Client: The target is a collagen-like protein from Aquimarina: MSFIVLSCEGEDGAIGPQGEQGLQGNTGESGTANIIYSEWINTGLSDNITSVNTSFTFDAPEINAEILNSGIILVYGRFFDTNNGIRVYQLPITVGVGSTRLSYLFNASSGKIEVRINSAEIIGTNDFLQQYRYVIIPQDQASKSSLDYTKMSYQEIKNILEIPFE

The starting minibinder is: DVRVILVIQNNSLDYGEGDYEISLVIELNPGTSESVVFTIELASVKVESEEEAEELREQIEEYERLAEEIREELERLQ

Predicted starting complex, target first:
Amino acid sequence: MSFIVLSCEGEDGAIGPQGEQGLQGNTGESGTANIIYSEWINTGLSDNITSVNTSFTFDAPEINAEILNSGIILVYGRFFDTNNGIRVYQLPITVGVGSTRLSYLFNASSGKIEVRINSAEIIGTNDFLQQYRYVIIPQDQASKSSLDYTKMSYQEIKNILEIPFE
Amino acid sequence: DVRVILVIQNNSLDYGEGDYEISLVIELNPGTSESVVFTIELASVKVESEEEAEELREQIEEYERLAEEIREELERLQ
């Protein structure tokens, strides 16, 4: 089972730049003015993935050389459960189901984030992490805070960024 | 029906140096109107050497066995 660390760069999927900045959270309080988040993004993956590896790419136009060199990029995937609400997981993450491990990894490059899914068996339907959201924290914002954004829960991140309900 | 998911958060390519959090997500009757989900935290592990990385890999194998035992027992109780 292989992982790509949060800040790693990797190979890109071939999708053009058209990602969306998330909601504007600039209230002038607490120093979060430069933090950017996306809407929840669908994968575009097939309903029948016939390989042990797959990937998809989404636009993140806010990612430039400065962000890649010194910023923080957080990626979350979510699962919808009819009775238990939404479960959100931060990438990278490895999950084991039965005897099979499934890894959700990401890499970033200028203007893009690629999510890769690796499995020991044919993936089939991607029915776990169905939608993705990224958060970008520039260096000047990260250095002003005593918070380690990479270790905060999604709920804590959501509260600080005033991300609306899903 | 029972599904047990072993979750390894902040995992590196080969379980190199870093901080890891390991948990189980247990799903009862997944995908139905009666599904229930709960999480059991298993460990927080800091890896600073290759020896510790090997210990973590062995620990994860133990957790995989635990996950299957839990799944089997819960299926039996349903």
């Amino acid at each position: 089972m292989s992982f790509i660390v949060l800040s790693c760069e990797g190979e890109d999927g071939a999708i053009g730049p058209q990602g969306e900045q998330g909601l504007q959270g600039n209230t002038g309080e607490s120093g979060t003015a430069n933090i950017i988040y996306s809407e929840w993004i669908n994968t575009g993956l097939s309903d029948n993935i016939t390989s042990v590896n797959t990937s998809f790419t989404f636009d993140a136009p806010e990612i430039n050389a400065e962000i890649l060199n010194s910023g923080i990029i957080l990626v979350y995937g979510r699962f919808f459960d009819t009775n238990n609400g939404i479960r959100v997981y931060q990438l990278p993450i490895t999950v084991g189901v039965g005897s099979t491990r499934l890894s959700y990894l990401f890499n970033a490059s200028s203007g893009k984030i690629e999510v890769r899914i690796n499995s020991a068996e044919i993936i089939g339907t991607n029915d776990f992490l169905q939608q993705y959201r990224y958060v970008i924290i520039p260096q000047d914002q990260a250095s002003k805070s005593s918070l380690d954004y990479t270790k905060m829960s999604y709920q804590e991140i959501k509260n600080i960024l005033e991300i609306p309900f899903e | 029906d029972v599904r047990v998911i072993l979750v390894i958060q902040n995992n590196s390519l080969d379980y190199g140096e870093g901080d890891y959090e390991i948990s189980l997500v247990i799903e009862l009757n997944p995908g139905t109107s009666e599904s229930v989900v709960f999480t059991i935290e298993l460990a927080s592990v800091k890896v600073e050497s290759e020896e510790e990385a090997e210990e973590l890999r062995e620990q994860i194998e133990e957790y995989e066995r635990l996950a299957e035992e839990i799944r089997e027992e819960l299926e039996r109780l349903q």

Consultant: The structures and binding effects here are all computed rather than measured, so they may be mistaken.

Client: What does the binder mutation Leu6→Gly do?

Consultant: It underperforms the starting design in silico, so the start remains our reference, the best design so far. Leu6, in the binder's first strand, shares a backbone hydrogen bond with target Gly96. With glycine, the binder cannot be placed reliably on the target. Glycine could make the same bond, but its flexibility may unsettle the strand.

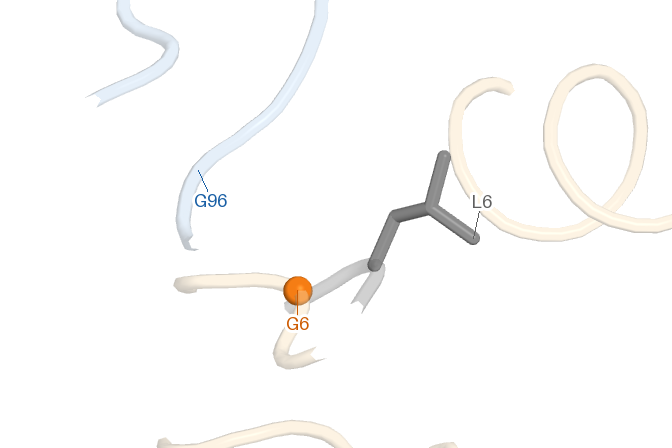
Leu6→Gly near target Gly96, with the old side chain in gray, the new residue in orange and the target in blue. Only one of the repeated predictions is pictured each time, with dashes for its possible hydrogen bonds; some don't hold up in repeat predictions, and the text doesn't count them.

Client: What about Ser35→Asp?

Consultant: This also underperforms in silico. Binder Ser35 sits in a loop and hydrogen-bonds to target Asp81 and Asn84. The mutant's position on the target is uncertain, so repulsion between the new aspartate and Asp81 is only a plausible explanation.

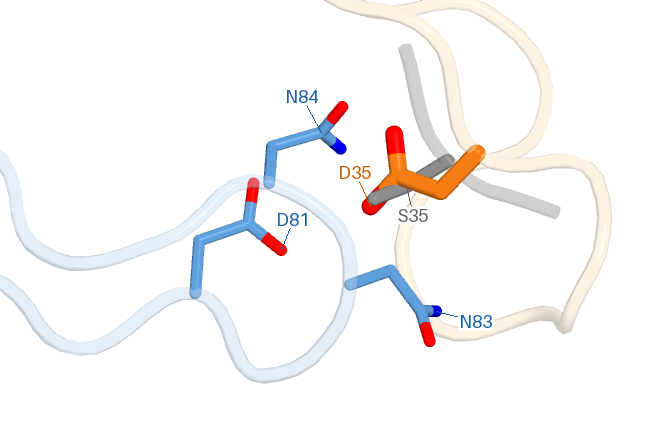
Ser35→Asp with target Asp81, Asn83 and Asn84.

Client: And Val37→Ile, in the third strand?

Consultant: It comes out about level with the reference. Valine rests against target Asn84 and Arg87; the larger isoleucine also reaches Phe79 and Asp81, and its backbone bonds to Asn84. Meanwhile, Arg87 trades a salt bridge with binder Glu27 for a hydrogen bond with binder Thr39. Gains and losses may cancel, and valine stays.

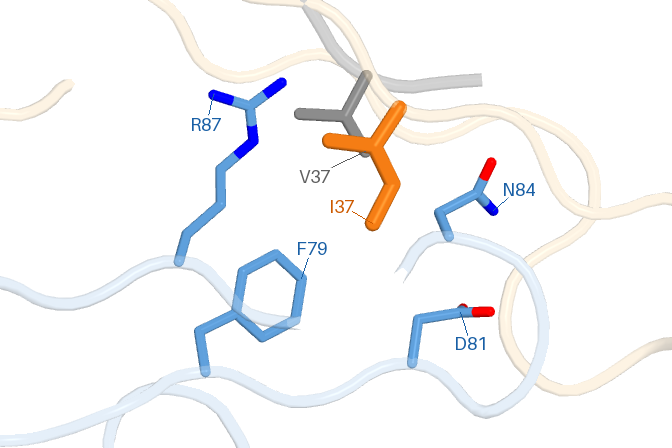
Val37→Ile with target Phe79, Asp81, Asn84 and Arg87.

Client: How does Ile5→Tyr fare?

Consultant: It outperforms the reference in silico and is carried forward. In the first strand, isoleucine touches target Val95 and Val97, whereas tyrosine lies against Gly96. Glycine leaves its backbone exposed, which may suit a flat ring. Binder Glu64 also gains contact with target Val97 and a hydrogen bond to the Gly98 backbone, so some of the benefit may be indirect, although binder Ile8 loses its packing against target Thr94.

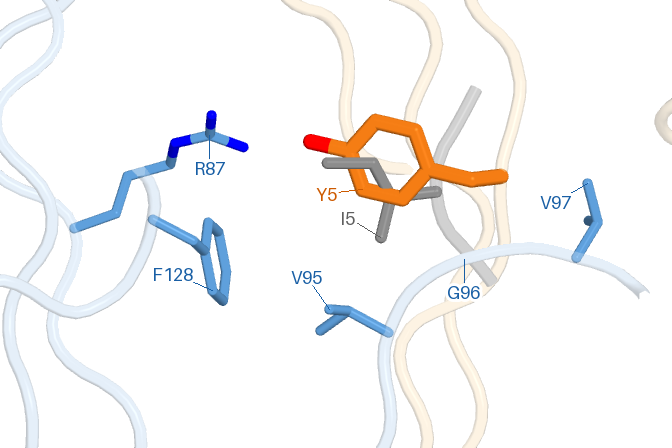
Ile5→Tyr with target Arg87, Val95, Gly96, Val97 and Phe128.

Client: With Tyr5 in place, what does Gln9→Tyr do?

Consultant: The mutant underperforms in silico. Binder Gln9, further along that strand, touches target Ile93 and hydrogen-bonds to the backbone of target Gln90. Tyrosine keeps the Ile93 contact but loses the bond. The binder shifts, and its Asp19 loses a salt bridge to target Lys151. Glutamine's amide probably helps position the strand in a way the bulky ring cannot.

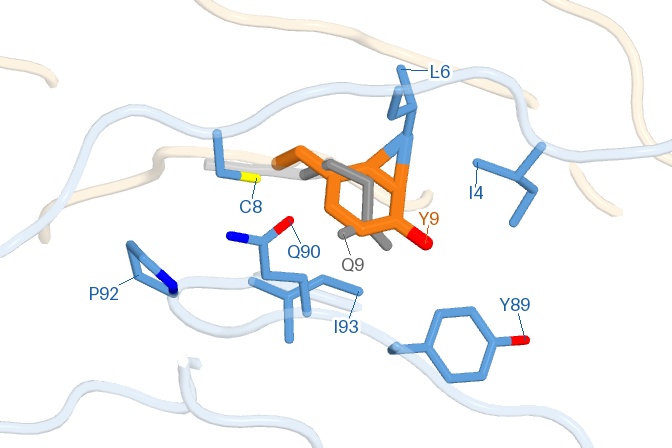
Gln9→Tyr with target residues including Tyr89, Gln90, Pro92 and Ile93.

Client: What happens with Glu75→Arg, in the helix?

Consultant: The prediction is essentially unchanged, and glutamate stays. Neither residue makes a lasting contact with the target, which probably explains why reversing the charge matters so little. A new contact between binder Leu13 and target Ser103 brings no evident advantage.

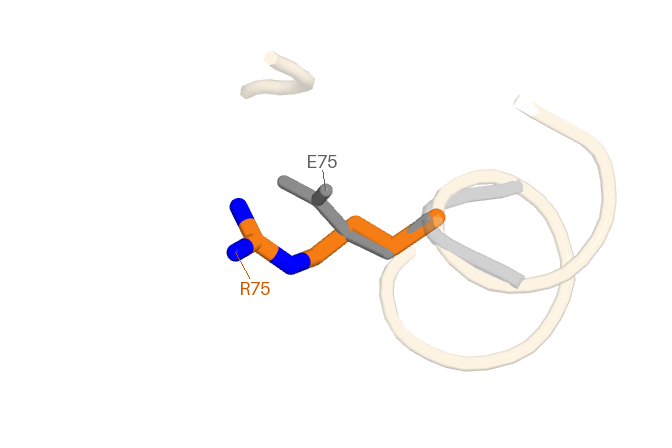
Glu75→Arg, with the old binder laid onto the new pose and no target residue close enough to draw.

Client: How about Asn11→Phe?

Consultant: It performs on a par with the reference and is not kept. Binder Asn11, in the loop after the first strand, touches target Thr94 and hydrogen-bonds to it. Phenylalanine also touches Thr94 but bonds through its backbone, suggesting that the asparagine amide is dispensable.

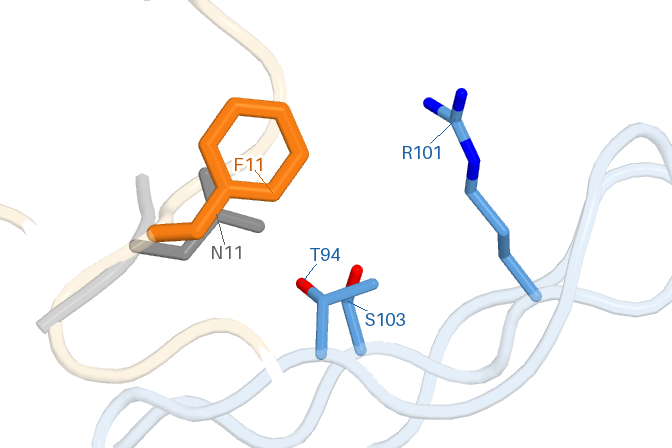
Asn11→Phe with target Thr94, Arg101 and Ser103.

Client: And Asn11→Gly at the same position?

Consultant: Glycine outperforms asparagine in silico and joins Tyr5 in the reference. It gives up the packing against target Thr94 and bonds to it through the backbone. Binder Tyr5 gains a hydrogen bond to target Arg87, while binder Gln9 leaves target Ile93 to touch Gln90 and bond to the Pro92 backbone. Binder Tyr15 loses its bond to target Arg101. Since phenylalanine also makes a backbone bond to Thr94 without benefit, the likelier cause is glycine's freedom to bend the loop and let its neighbors settle.

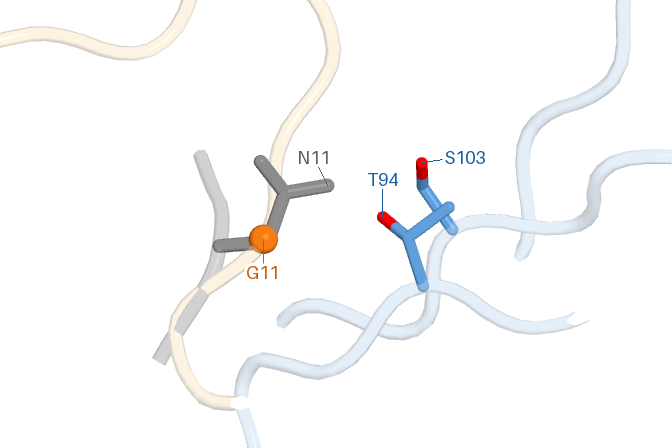
Asn11→Gly with target Thr94 and Ser103.

Client: What does the trial of Ser12→Glu show?

Consultant: There is little to choose between them, so serine remains. This loop position exchanges a backbone hydrogen bond to target Thr94 for contact with target Leu105, apparently an even trade.

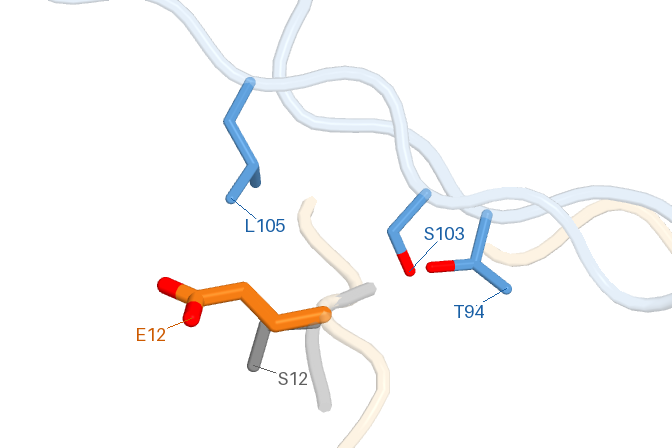
Ser12→Glu near target Thr94, Ser103 and Leu105, with the old binder laid onto the new pose.

Client: And Asp19→His, in the second strand?

Consultant: It roughly matches the reference, which keeps aspartate. The salt bridge to target Lys151 becomes a hydrogen bond, and binder Gln9 no longer rests against target Gln90. A negative charge does not seem essential here.

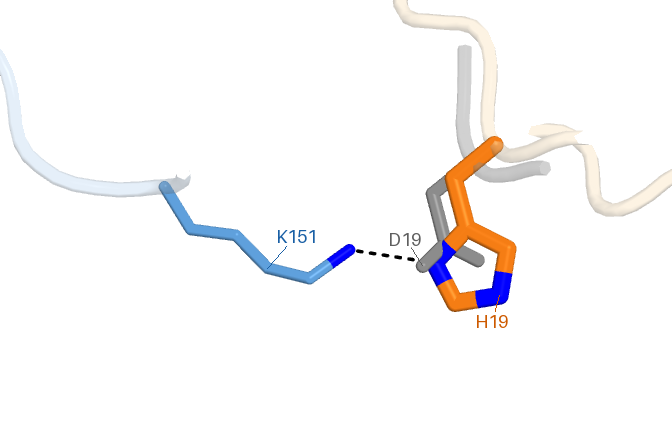
Asp19→His with target Lys151.

Client: How does Ile8→Tyr compare?

Consultant: In silico, it underperforms. Like isoleucine, tyrosine pairs with the backbone of target Thr94 and lies against that residue. It adds a hydrogen bond to target Arg101, as does binder Tyr15. However, neighboring binder Gln9 loses its packing against target Gln90 and its bond to the Pro92 backbone. The larger side chain may gain its new bond at the cost of how the first strand sits.

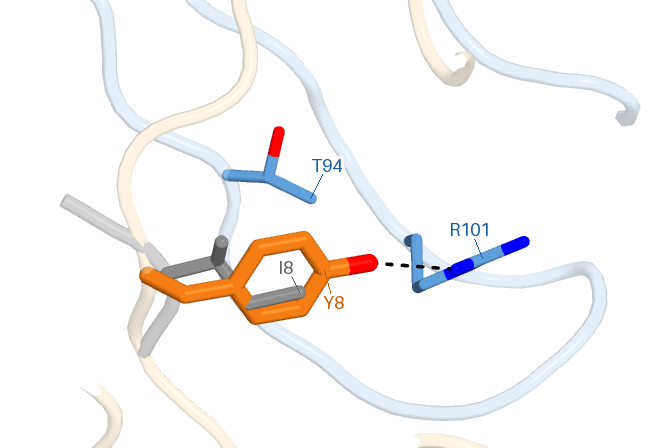
Ile8→Tyr with target Thr94 and Arg101.

Client: What about Val36→Ala?

Consultant: It makes no appreciable difference, and valine stays. Either side chain at this third-strand position only grazes target Asn84. Binder Ser33 loses a backbone hydrogen bond to target Asn83, seemingly at little cost.

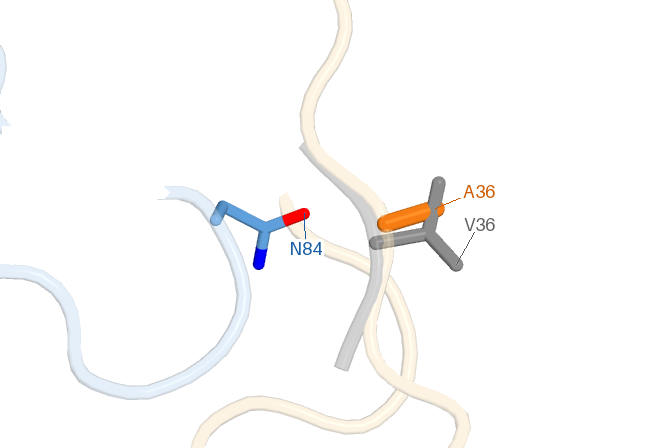
Val36→Ala with target Asn84.

Client: Returning to position 35, what does Ser35→Arg do?

Consultant: It underperforms by a wide margin in silico. Arginine forms a salt bridge with target Asp81 but gives up serine's hydrogen bonds to Asn84. Binder Gln9 again loses its packing against target Gln90 and its bond to Pro92, and new contacts from binder Tyr5 and Tyr15 do not compensate. With both aspartate and arginine faring worse, this site seems to prefer a small, neutral hydrogen-bonding residue to either charge.

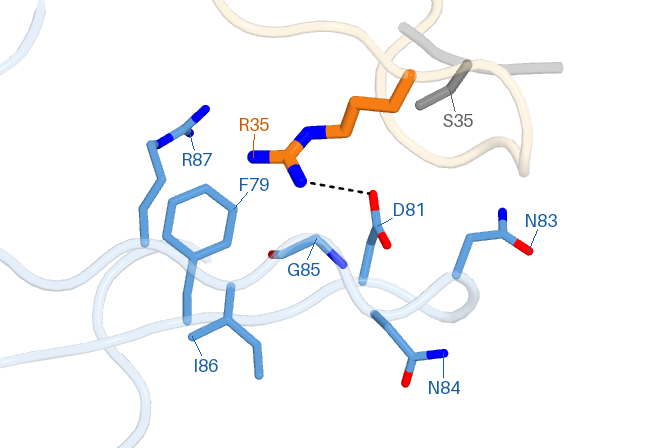
Ser35→Arg with target residues including Asp81, Asn83, Asn84 and Arg87.

Client: What comes of Glu64→Asp, in the helix?

Consultant: It far outperforms the reference in silico and is carried forward. Both residues touch target Val97, hydrogen-bond to the Gly98 backbone and form a salt bridge with Arg101, so the local contacts do not explain the gain. Elsewhere, binder Tyr5 now touches target Val95, and binder Leu13 meets target Ser119 and makes a backbone bond to Ser103, while binder Gln9 loses its packing against target Gln90. Being one carbon shorter, aspartate may draw the binder into a closer fit.

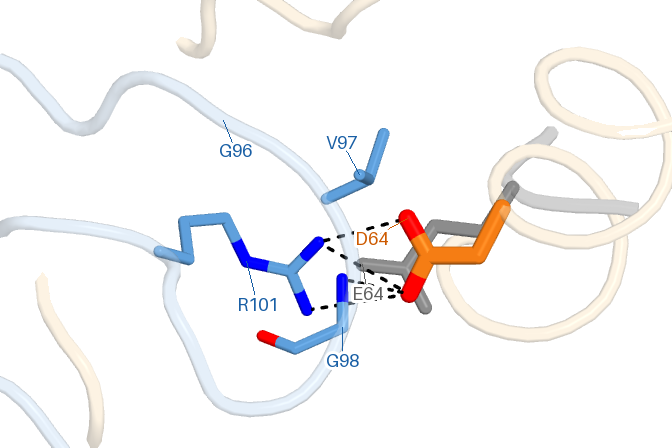
Glu64→Asp with target Gly96, Val97, Gly98 and Arg101.

Client: And Ile8→Thr?

Consultant: The result is about even, so isoleucine stays. Threonine keeps the backbone pairing with target Thr94 but loses the packing. Backbone bonds from binder Gly11 and Ser12 to Thr94, and from binder Leu13 to target Ser103, also disappear, and the contacts do not explain why this costs so little. Threonine branches near the backbone like isoleucine, which may suit this position better than tyrosine's bulk.

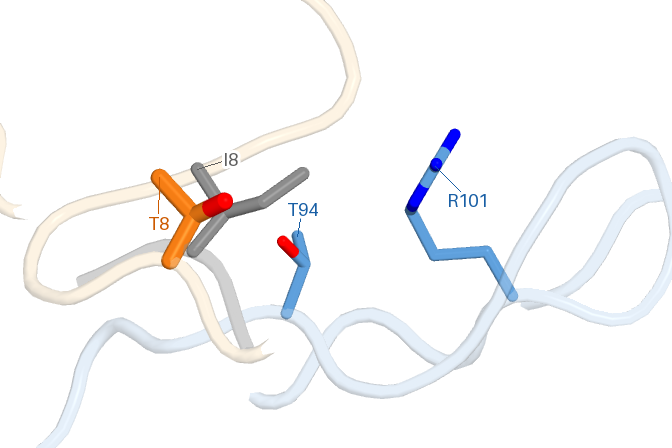
Ile8→Thr with target Thr94 and Arg101.

Client: Which design is best overall?

Consultant: Ile5→Tyr/Asn11→Gly/Glu64→Asp, which greatly outperforms the start in silico and has a confidently predicted interface: DVRVYLVIQNGSLDYGEGDYEISLVIELNPGTSESVVFTIELASVKVESEEEAEELREQIEEYDRLAEEIREELERLQ

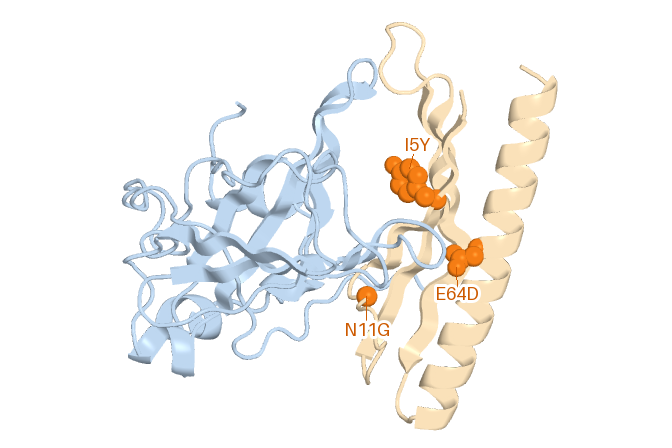
The final complex, with the target pale blue, the binder pale orange and Ile5→Tyr/Asn11→Gly/Glu64→Asp as orange spheres.

Client: So what does this target want from a binder?

Consultant: The predictions favor a strand that pairs with the target's backbone, here through binder Leu6, Ile8 and the adjoining Asn10 opposite target Gly96, Thr94 and Pro92. Along it, they favor tyrosine at position 5, leucine over glycine at 6, a compact branched residue at 8 and glutamine's amide at 9. Binder Val7 covers target Tyr89, Ile93 and Val95, though no trial tests it.

Around that strand, they favor flexible glycine at binder position 11, small neutral serine at 35 beside target Asn84, and especially the short acidic aspartate at 64 facing target Arg101. Binder positions 12, 19, 36, 37 and 75 tolerate the mutations tried. The things to avoid are glycine at 6, tyrosine at 8 or 9, and aspartate or arginine at 35. A new hydrogen bond or salt bridge is no guarantee of better predicted binding when existing contacts are lost along with it.